# A nanobody loop on a Bacillus oxidoreductase

The binder covers a patch where a short stretch of β-sheet meets a helix and the loop that follows it. This surface belongs to a Bacillus oxidoreductase of the short-chain dehydrogenase/reductase family, and the sequence used may be only part of the enzyme. The binder is a 124-residue nanobody, numbered sequentially rather than by an antibody scheme.

Target: MNKLKGKIALVTGASRGIGRSIALHLAQAGALVVVHYSKRKEEAESVVDQIKQDGGSAFAISADLSTFNGINKLYAMMVNLFKNI

Starting nanobody: QVQLVESGGGLVQTGDSLRLSCAASGRTGIIKTMGWFRQAPGKERELVAAIFVSDGRTYYADFAKGRFTISRDNAKNMLYLRMSSLKPEDTAVYYCAARRAPNKYFLAPLFLYWGQGTQVTVSS

Predicted structure:
Amino acid sequence: MNKLKGKIALVTGASRGIGRSIALHLAQAGALVVVHYSKRKEEAESVVDQIKQDGGSAFAISADLSTFNGINKLYAMMVNLFKNI
Amino acid sequence: QVQLVESGGGLVQTGDSLRLSCAASGRTGIIKTMGWFRQAPGKERELVAAIFVSDGRTYYADFAKGRFTISRDNAKNMLYLRMSSLKPEDTAVYYCAARRAPNKYFLAPLFLYWGQGTQVTVSS
Repeated sequence: MNKLKGKIALVTGASRGIGRSIALHLAQAGALVVVHYSKRKEEAESVVDQIKQDGGSAFAISADLSTFNGINKLYAMMVNLFKNI
Repeated sequence: QVQLVESGGGLVQTGDSLRLSCAASGRTGIIKTMGWFRQAPGKERELVAAIFVSDGRTYYADFAKGRFTISRDNAKNMLYLRMSSLKPEDTAVYYCAARRAPNKYFLAPLFLYWGQGTQVTVSS
């Protein structure tokens, strides 16, 4: 059952660990998942690939959340996503 | 595993029509959405049109409405894009794409399977 169909979920730090598990579960529930990462591009893309192989939808974005500029980058990317969907 | 192979691209003049084809093979039963994307030099891939396998419902980018038609032959596992009234700005590599997700979000990163692309060049 797609309880999150039509929803978009941003999961920060989603390349591994708890964030990865959250991203996978939200996608299984029907959400479009934005997989955020800072440094681990290959691991983040692996999460995206797993979601897509399971029939869900996801893409990865990078931002360094330890800096103000990185946080602003993430915000701007999310605003742009909402404008284009 | 799913393989997609495009054909039908070429050099045409402004105002011409062209039909692109995409043959899908392999585990095609898992596909729920197919689409055409295009990429001009220096630009990102952008949606042209998409189609849902289950009911044949279609979606078109604004630039394609009224000029392009997406269609699918279920029995042959073929996807088509008929392009008419072609303009120089339609010049791009056209890609067939497919995925397992049936949602209405058609961003290129959301598609799992891709063809190698077919070049369409529209001269003035």

All structures and outcomes here are computational, so each change in binding is predicted, not measured.

On the target, helical residues K52 and Q53 lead through loop glycines G55 and G56 into a strand carrying S57, A58 and F59. Nearby lie strand residue L32, helical L81, and loop residues G6 and I85. The nanobody meets this patch with CDR3, its third binding loop, which includes every position from 99 to 113 discussed below.

Each step makes several substitutions in the template, the best design so far. A variant that scores above the template replaces it; otherwise its substitutions are all dropped.

## CDR3 along the strand and helix

P109V+F111Y scores below the starting template. Binder P109 and F111 both hydrogen-bond to target K52 through their backbones, and the variant has no reliable placement on the target. Proline restricts backbone shape, so valine may loosen the loop, but its effect cannot be separated from the tyrosine's.

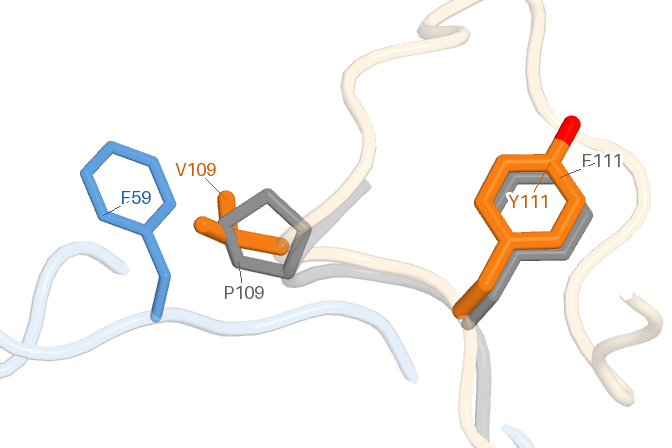
P109V+F111Y beside target F59, with old side chains in gray, new ones in orange and target residues in blue. Each close-up shows one of several predicted models, with close polar atoms joined by dashes; the text follows the consensus of the predictions, so the two can differ.

R99S+L110G+F111L is expected to hurt badly. Binder R99 only grazes target S57 and F111 bonds to K52, while L110 nestles against target L32, S57, A58 and F59. The variant cannot be positioned with confidence. Glycine removes that hydrophobic side chain entirely and adds flexibility, making it a plausible culprit among the three.

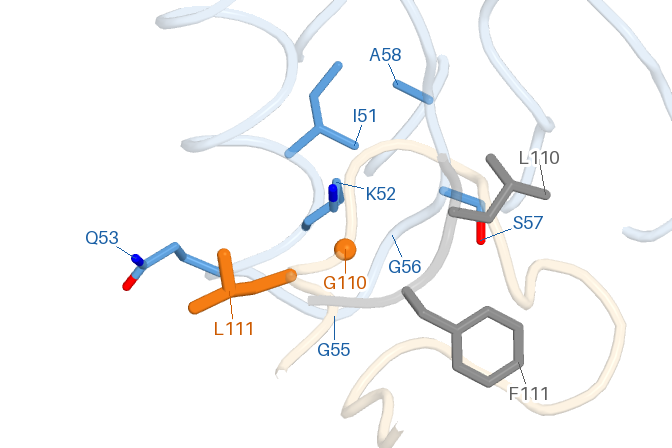
L110G+F111L with target I51 to Q53 and G55 to A58, the variant overlaid on the earlier pose.

With N103Q+Y105V, computed binding goes down sharply. In the template, N103 hydrogen-bonds to target S57, and Y105 lies against target L32 and I85 while bonding to the backbone of G6. No dependable pose remains. Glutamine may overshoot the serine, and valine may be too short to replace the ring.

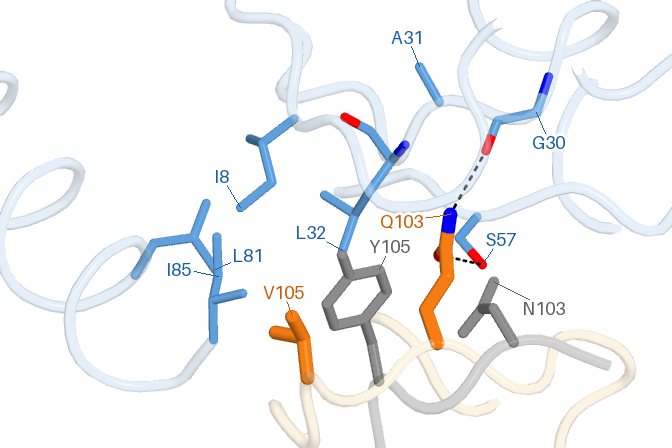
N103Q+Y105V among target I8, G30, A31, L32, S57, L81 and I85.

A101S+L107F gives a poorer predicted binder. Binder A101 rests on target G56, and L107 skims target F59 and L81. The variant's position is uncertain, so we cannot tell whether the added hydroxyl or the bulkier ring fits badly.

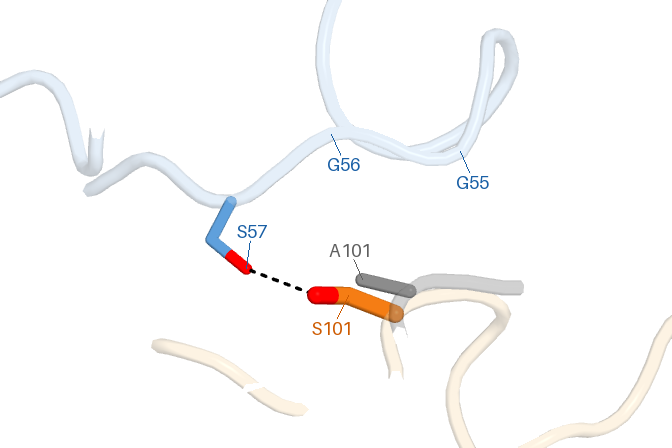
A101S next to target G55, G56 and S57.

R100S+Y105D+L112Y is predicted to be very harmful. Binder R100 bonds to the backbone of target Q53 and leans on Q53 and G55, L112 lies along target K52 and Q53, and Y105 covers L32 and I85. The variant finds no convincing pose. Serine lacks arginine's reach, and aspartate brings charge to a greasy surface, so there are several possible causes.

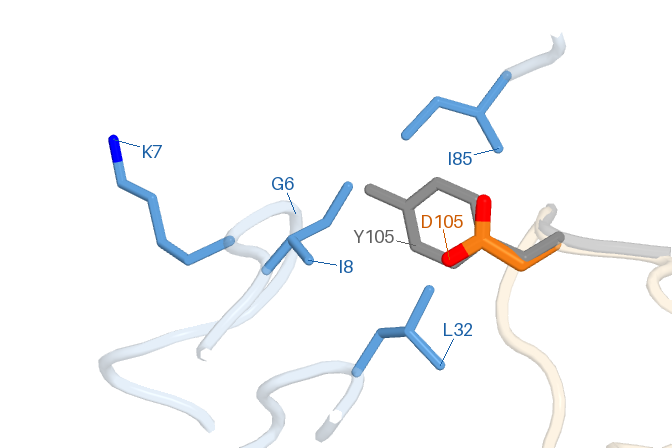
Y105D with target G6, K7, I8, L32 and I85, the variant overlaid on the earlier pose.

## The rim and the hydrophobic patch

R57K+R99K scores above the template. Binder position 57, in CDR2, makes no lasting target contact as arginine or lysine, and K99 brushes target S57 just as R99 does. Both substitutions preserve positive charge. Binder Y105 also loses its hydrogen bond to target G6, so the contacts do not explain the gain. Both lysines enter the template.

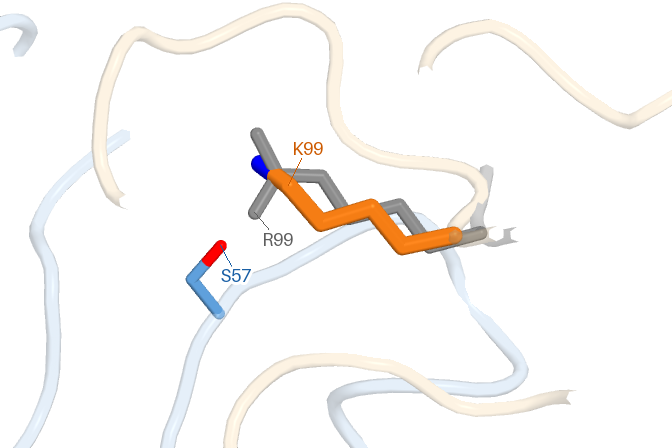
R99K beside target S57.

Y105L+F111K scores far below this new template. The Y105 ring sits on target L32 and I85, and the F111 backbone bonds to target K52; the variant has no trustworthy pose. Leucine is hydrophobic but lacks a flat ring, and a lysine at 111 could repel K52. Either might contribute.

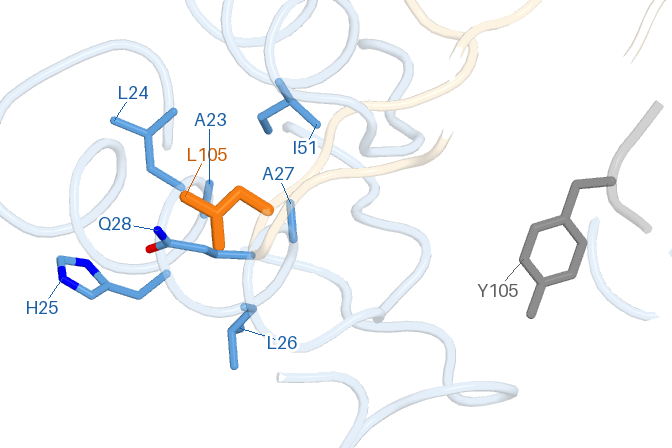
Y105L with target A23 to Q28 and I51, the variant overlaid on the earlier pose.

Computed binding falls steeply with A101S+L107Q+F111R. Binder A101 now only brushes target G55 to S57, L107 lightly meets target F59, L81 and N84, and F111 bonds to K52. Again the placement is unresolved. A positive charge near K52 recurs from the previous step, although the two other polar substitutions could matter as well.

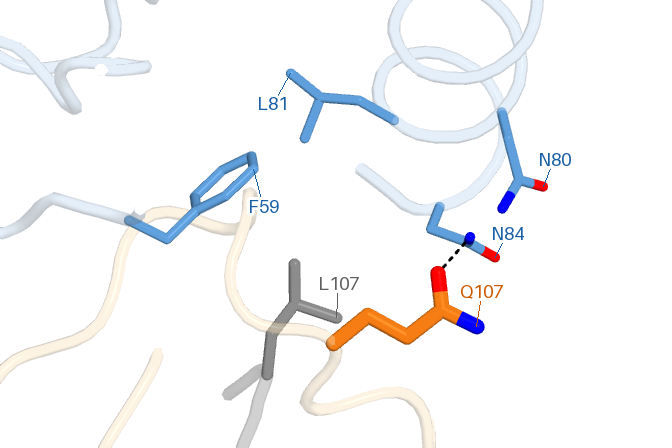
L107Q near target F59, N80, L81 and N84.

## Around target K52 and Q53

R100L+F111Y makes a better predicted binder. L100 still rests against target Q53 but gives up arginine's hydrogen bond and its contact with G55. Y111 only grazes target K52, where F111 has a backbone bond. These thinner contacts do not account for the improvement. Both substitutions are carried forward, including F111Y, which scores below the template when paired with P109V: a losing pair need not contain two bad substitutions.

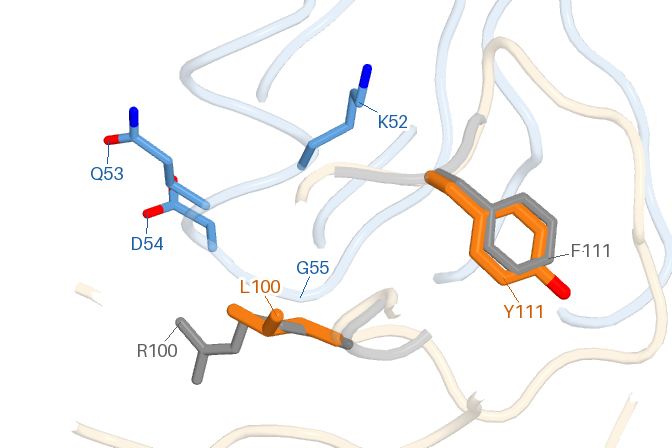
R100L+F111Y beside target K52, Q53, D54 and G55.

Y111F+L112D is expected to hurt a great deal. Binder Y111 has only a light contact with target K52, whereas L112 lies against both K52 and Q53, and the variant has no secure pose. Aspartate might seem a natural partner for lysine, but leucine probably covers the carbon-rich stems of these target side chains, which a short, charged group does poorly.

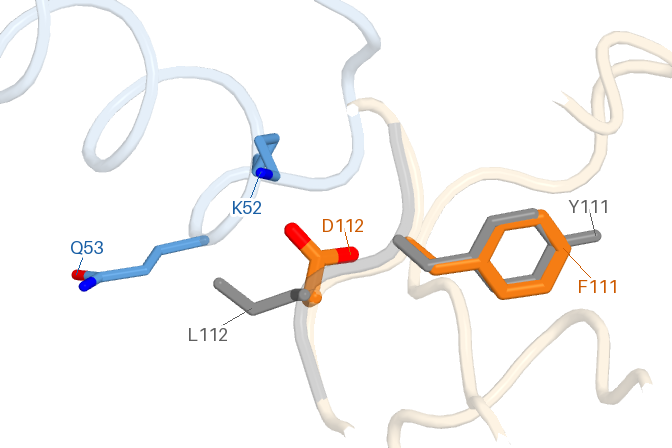
Y111F+L112D with target K52 and Q53, the variant overlaid on the earlier pose.

L107P+L110P is predicted to be strongly harmful. Binder L107 skims target L81, N84 and I85, while L110 fills the space by target L32 and S57 to F59. The model cannot settle on a placement. Two new prolines could distort the loop as well as shrink its hydrophobic surface.

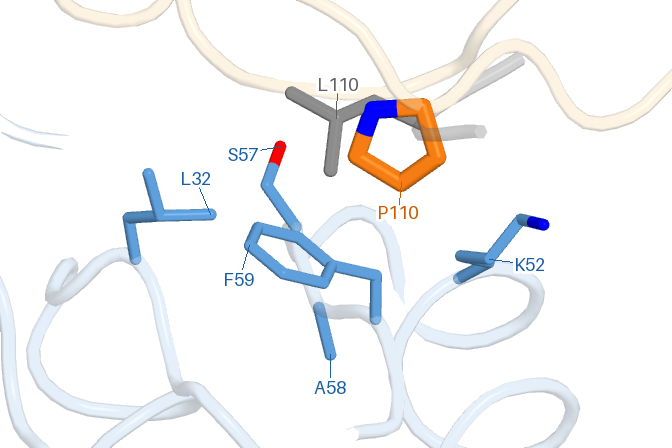
L110P with target L32, K52, S57, A58 and F59, the variant overlaid on the earlier pose.

With I30T+L100K+L107I, computed binding goes up. Where L100 only rests on target Q53, K100 also hydrogen-bonds to its backbone and side chain, and binder Y113 gains a bond to Q53 too. Lysine suits this spot because it combines a long carbon stem with a donor at the tip. Position 30, in CDR1, still makes no steady contact, and I107 only skims target F59 and L81. The bonds to Q53 are the likeliest explanation, though no variant isolates them. All three substitutions join the template.

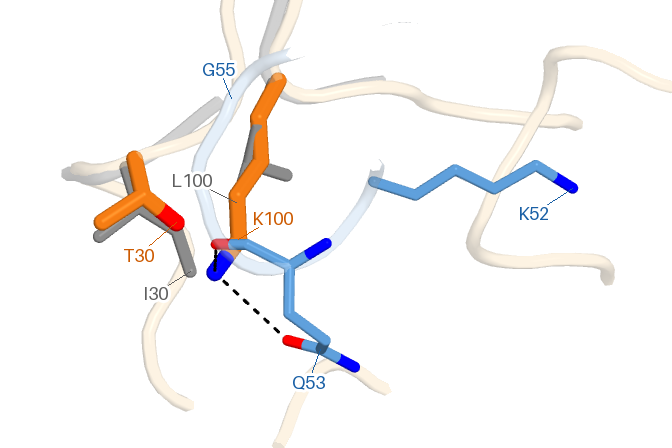
L100K+I30T, shown with target K52, Q53 and G55.

N103S+L112P scores far below the updated template. Binder N103 supplies the hydrogen bond to target S57, and L112 covers target K52 and Q53; the variant's pose is unreliable. Serine may fall short of its partner, while proline may bend the backbone beside the K52 contacts.

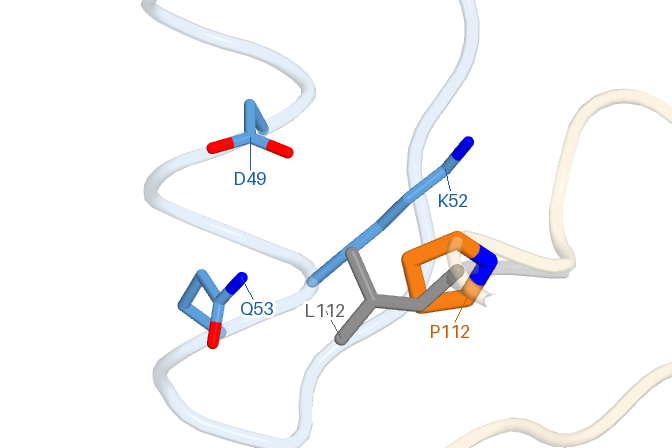
L112P near target D49, K52 and Q53, the variant overlaid on the earlier pose.

## The aromatic side chains and target S57

Y105F+Y111W+Y113F is expected to hurt. F105 keeps the contacts with target L32 and I85 and adds G6, and W111 retains the backbone bond to K52 that Y111 makes in the current template. Binder A101 and I107 even gain packing on target G56 and F59, respectively. F113, however, has no hydroxyl and loses the bond to target Q53. That loss may outweigh the extra packing, though all three rings change together.

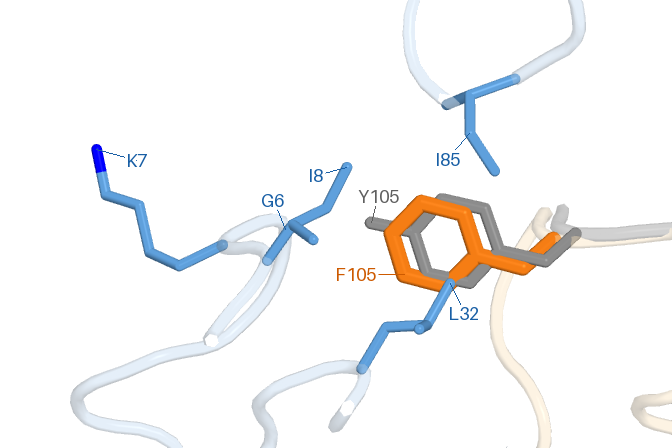
Y105F among target G6, K7, I8, L32 and I85.

N103L+P109D yields a much poorer predicted binder. Binder N103 bonds to target S57, while P109 bonds to K52 and now also rests on target F59. The variant has no clear placement. Leucine's side chain cannot hydrogen-bond, and aspartate is an unlikely partner for a phenyl ring.

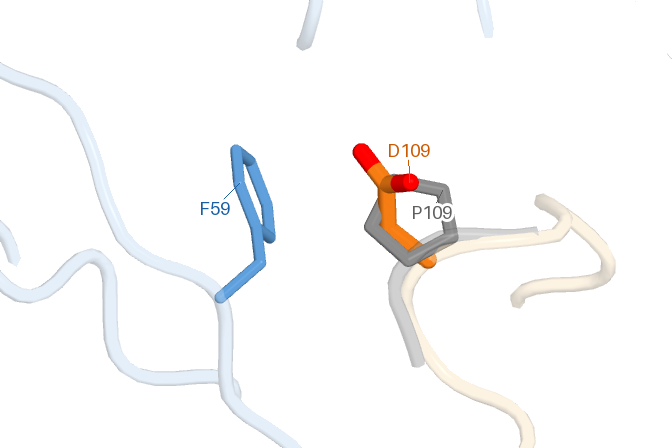
P109D beside target F59.

Computed binding drops heavily for K100N+N103H. The template's K100 and N103 hydrogen-bond to target Q53 and S57, respectively, and the variant cannot be placed reliably. Both replacements can form hydrogen bonds, which suggests that reach and geometry matter as well as polarity.

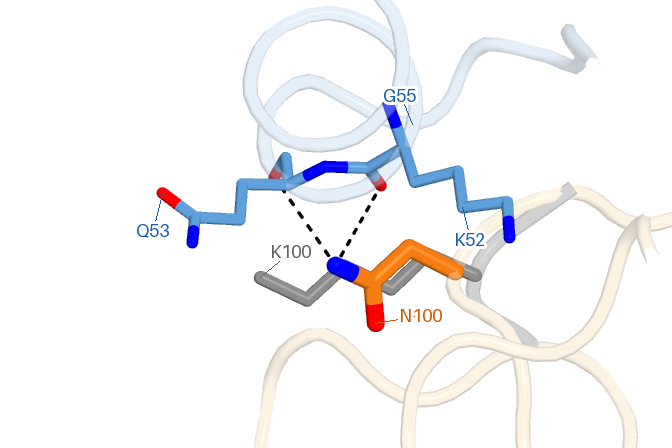
K100N near target K52, Q53 and G55.

N103E+P109Q is predicted to be harmful. Q109 preserves proline's backbone bond to target K52 and its packing on F59, but E103 merely brushes S57 instead of bonding to it. Binder A101 and Y105 gain packing on target G56 and S57, respectively. The lost bond is the most visible cost, although glutamine may also leave the loop more flexible.

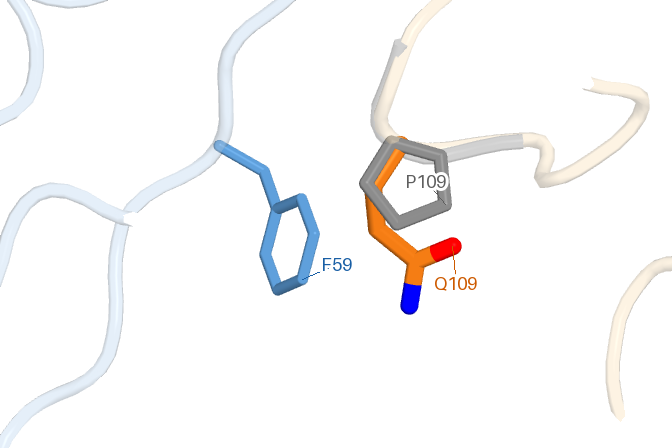
P109Q against target F59.

## Around target L32 and F59

Y105R+Y111F scores far below the template. R105 keeps the packing on target L32 and I85 and adds a bond to the G6 backbone, while F111 keeps the backbone bond to K52. The contacts therefore do not explain the drop. Placing a charge against hydrophobic residues may be costly, but Y111F also appears in an earlier large loss and cannot be cleared.

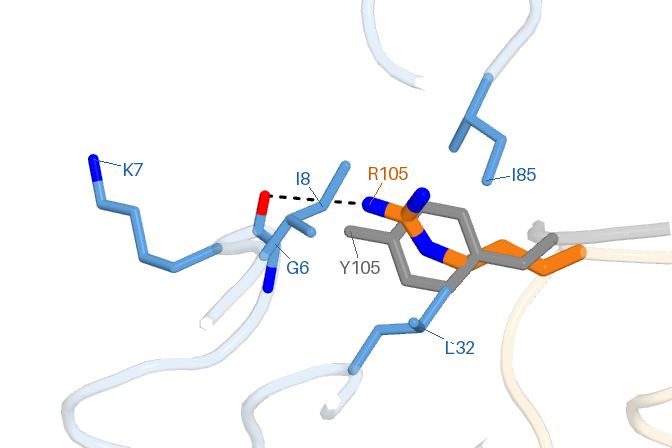
Y105R among target G6, K7, I8, L32 and I85.

P109Q+L110F is a poorer predicted binder than the template. Q109 again keeps its contacts with target K52 and F59. F110 still meets target L32, A58 and F59 but trades S57 for I85, and binder I107 gains contact with target N84. The larger ring may sit less snugly than leucine, or the missing proline may be responsible.

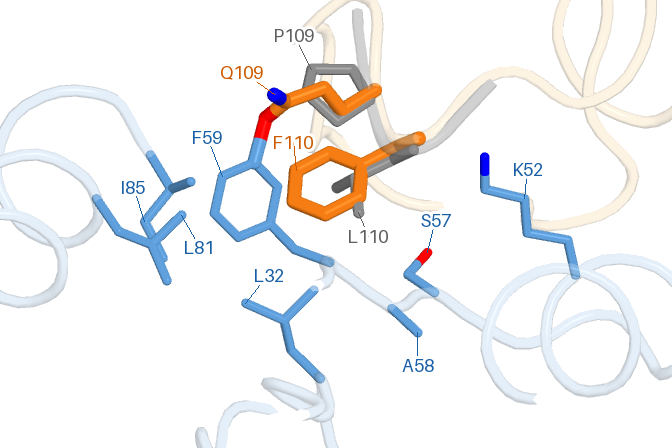
P109Q+L110F with target L32, K52, S57, A58, F59, L81 and I85.

## The interface as a whole

The best design is the template formed by I30T+L100K+L107I. Relative to the start it carries I30T+R57K+R99K+R100K+L107I+F111Y and is a far better predicted binder, although its modelled interface is only moderately certain.

Final nanobody: QVQLVESGGGLVQTGDSLRLSCAASGRTGTIKTMGWFRQAPGKERELVAAIFVSDGKTYYADFAKGRFTISRDNAKNMLYLRMSSLKPEDTAVYYCAAKKAPNKYFIAPLYLYWGQGTQVTVSS

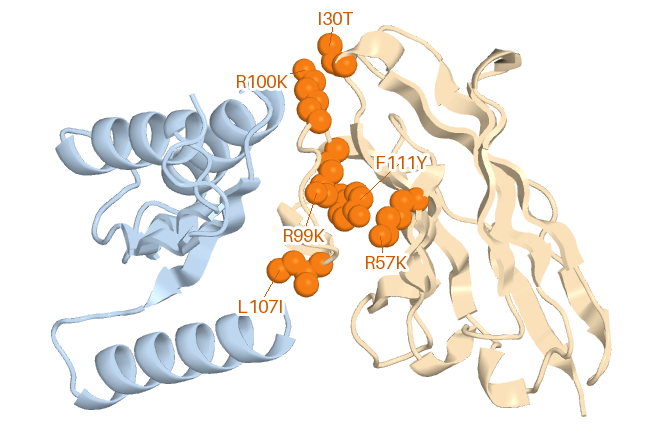
The whole final complex, with the target in pale blue, the binder in pale orange and side chains that differ from the start as orange spheres.

Since no substitution is tested alone, the preferences for individual positions are inferences. On the strands, the predictions favor hydrophobic cover: leucine at binder 110 against target L32 and S57 to F59, and tyrosine at 105 over L32 and I85. Beside them they favor asparagine at 103 for its hydrogen bond to target S57; every variant replacing it scores below its template.

At the helix, the predictions favor a long side chain at binder 100, with lysine in the best design, and tyrosine at 113, both bonding to target Q53. They also favor leucine at 112 along target K52 and Q53, and proline at 109 with tyrosine at 111, whose backbones bond to K52. At the rim, isoleucine at 107 and lysine at 99 are tolerated.

The predictions argue against charge at binder 105, positive charge at 111, short polar side chains at 100 or 112, and glycine or new prolines in the contacting stretch of CDR3. Extra contacts alone do not ensure a better prediction. What is favored is a loop that keeps its shape, covers the hydrophobic patch and reaches target K52, Q53 and S57 with well-placed hydrogen bonds.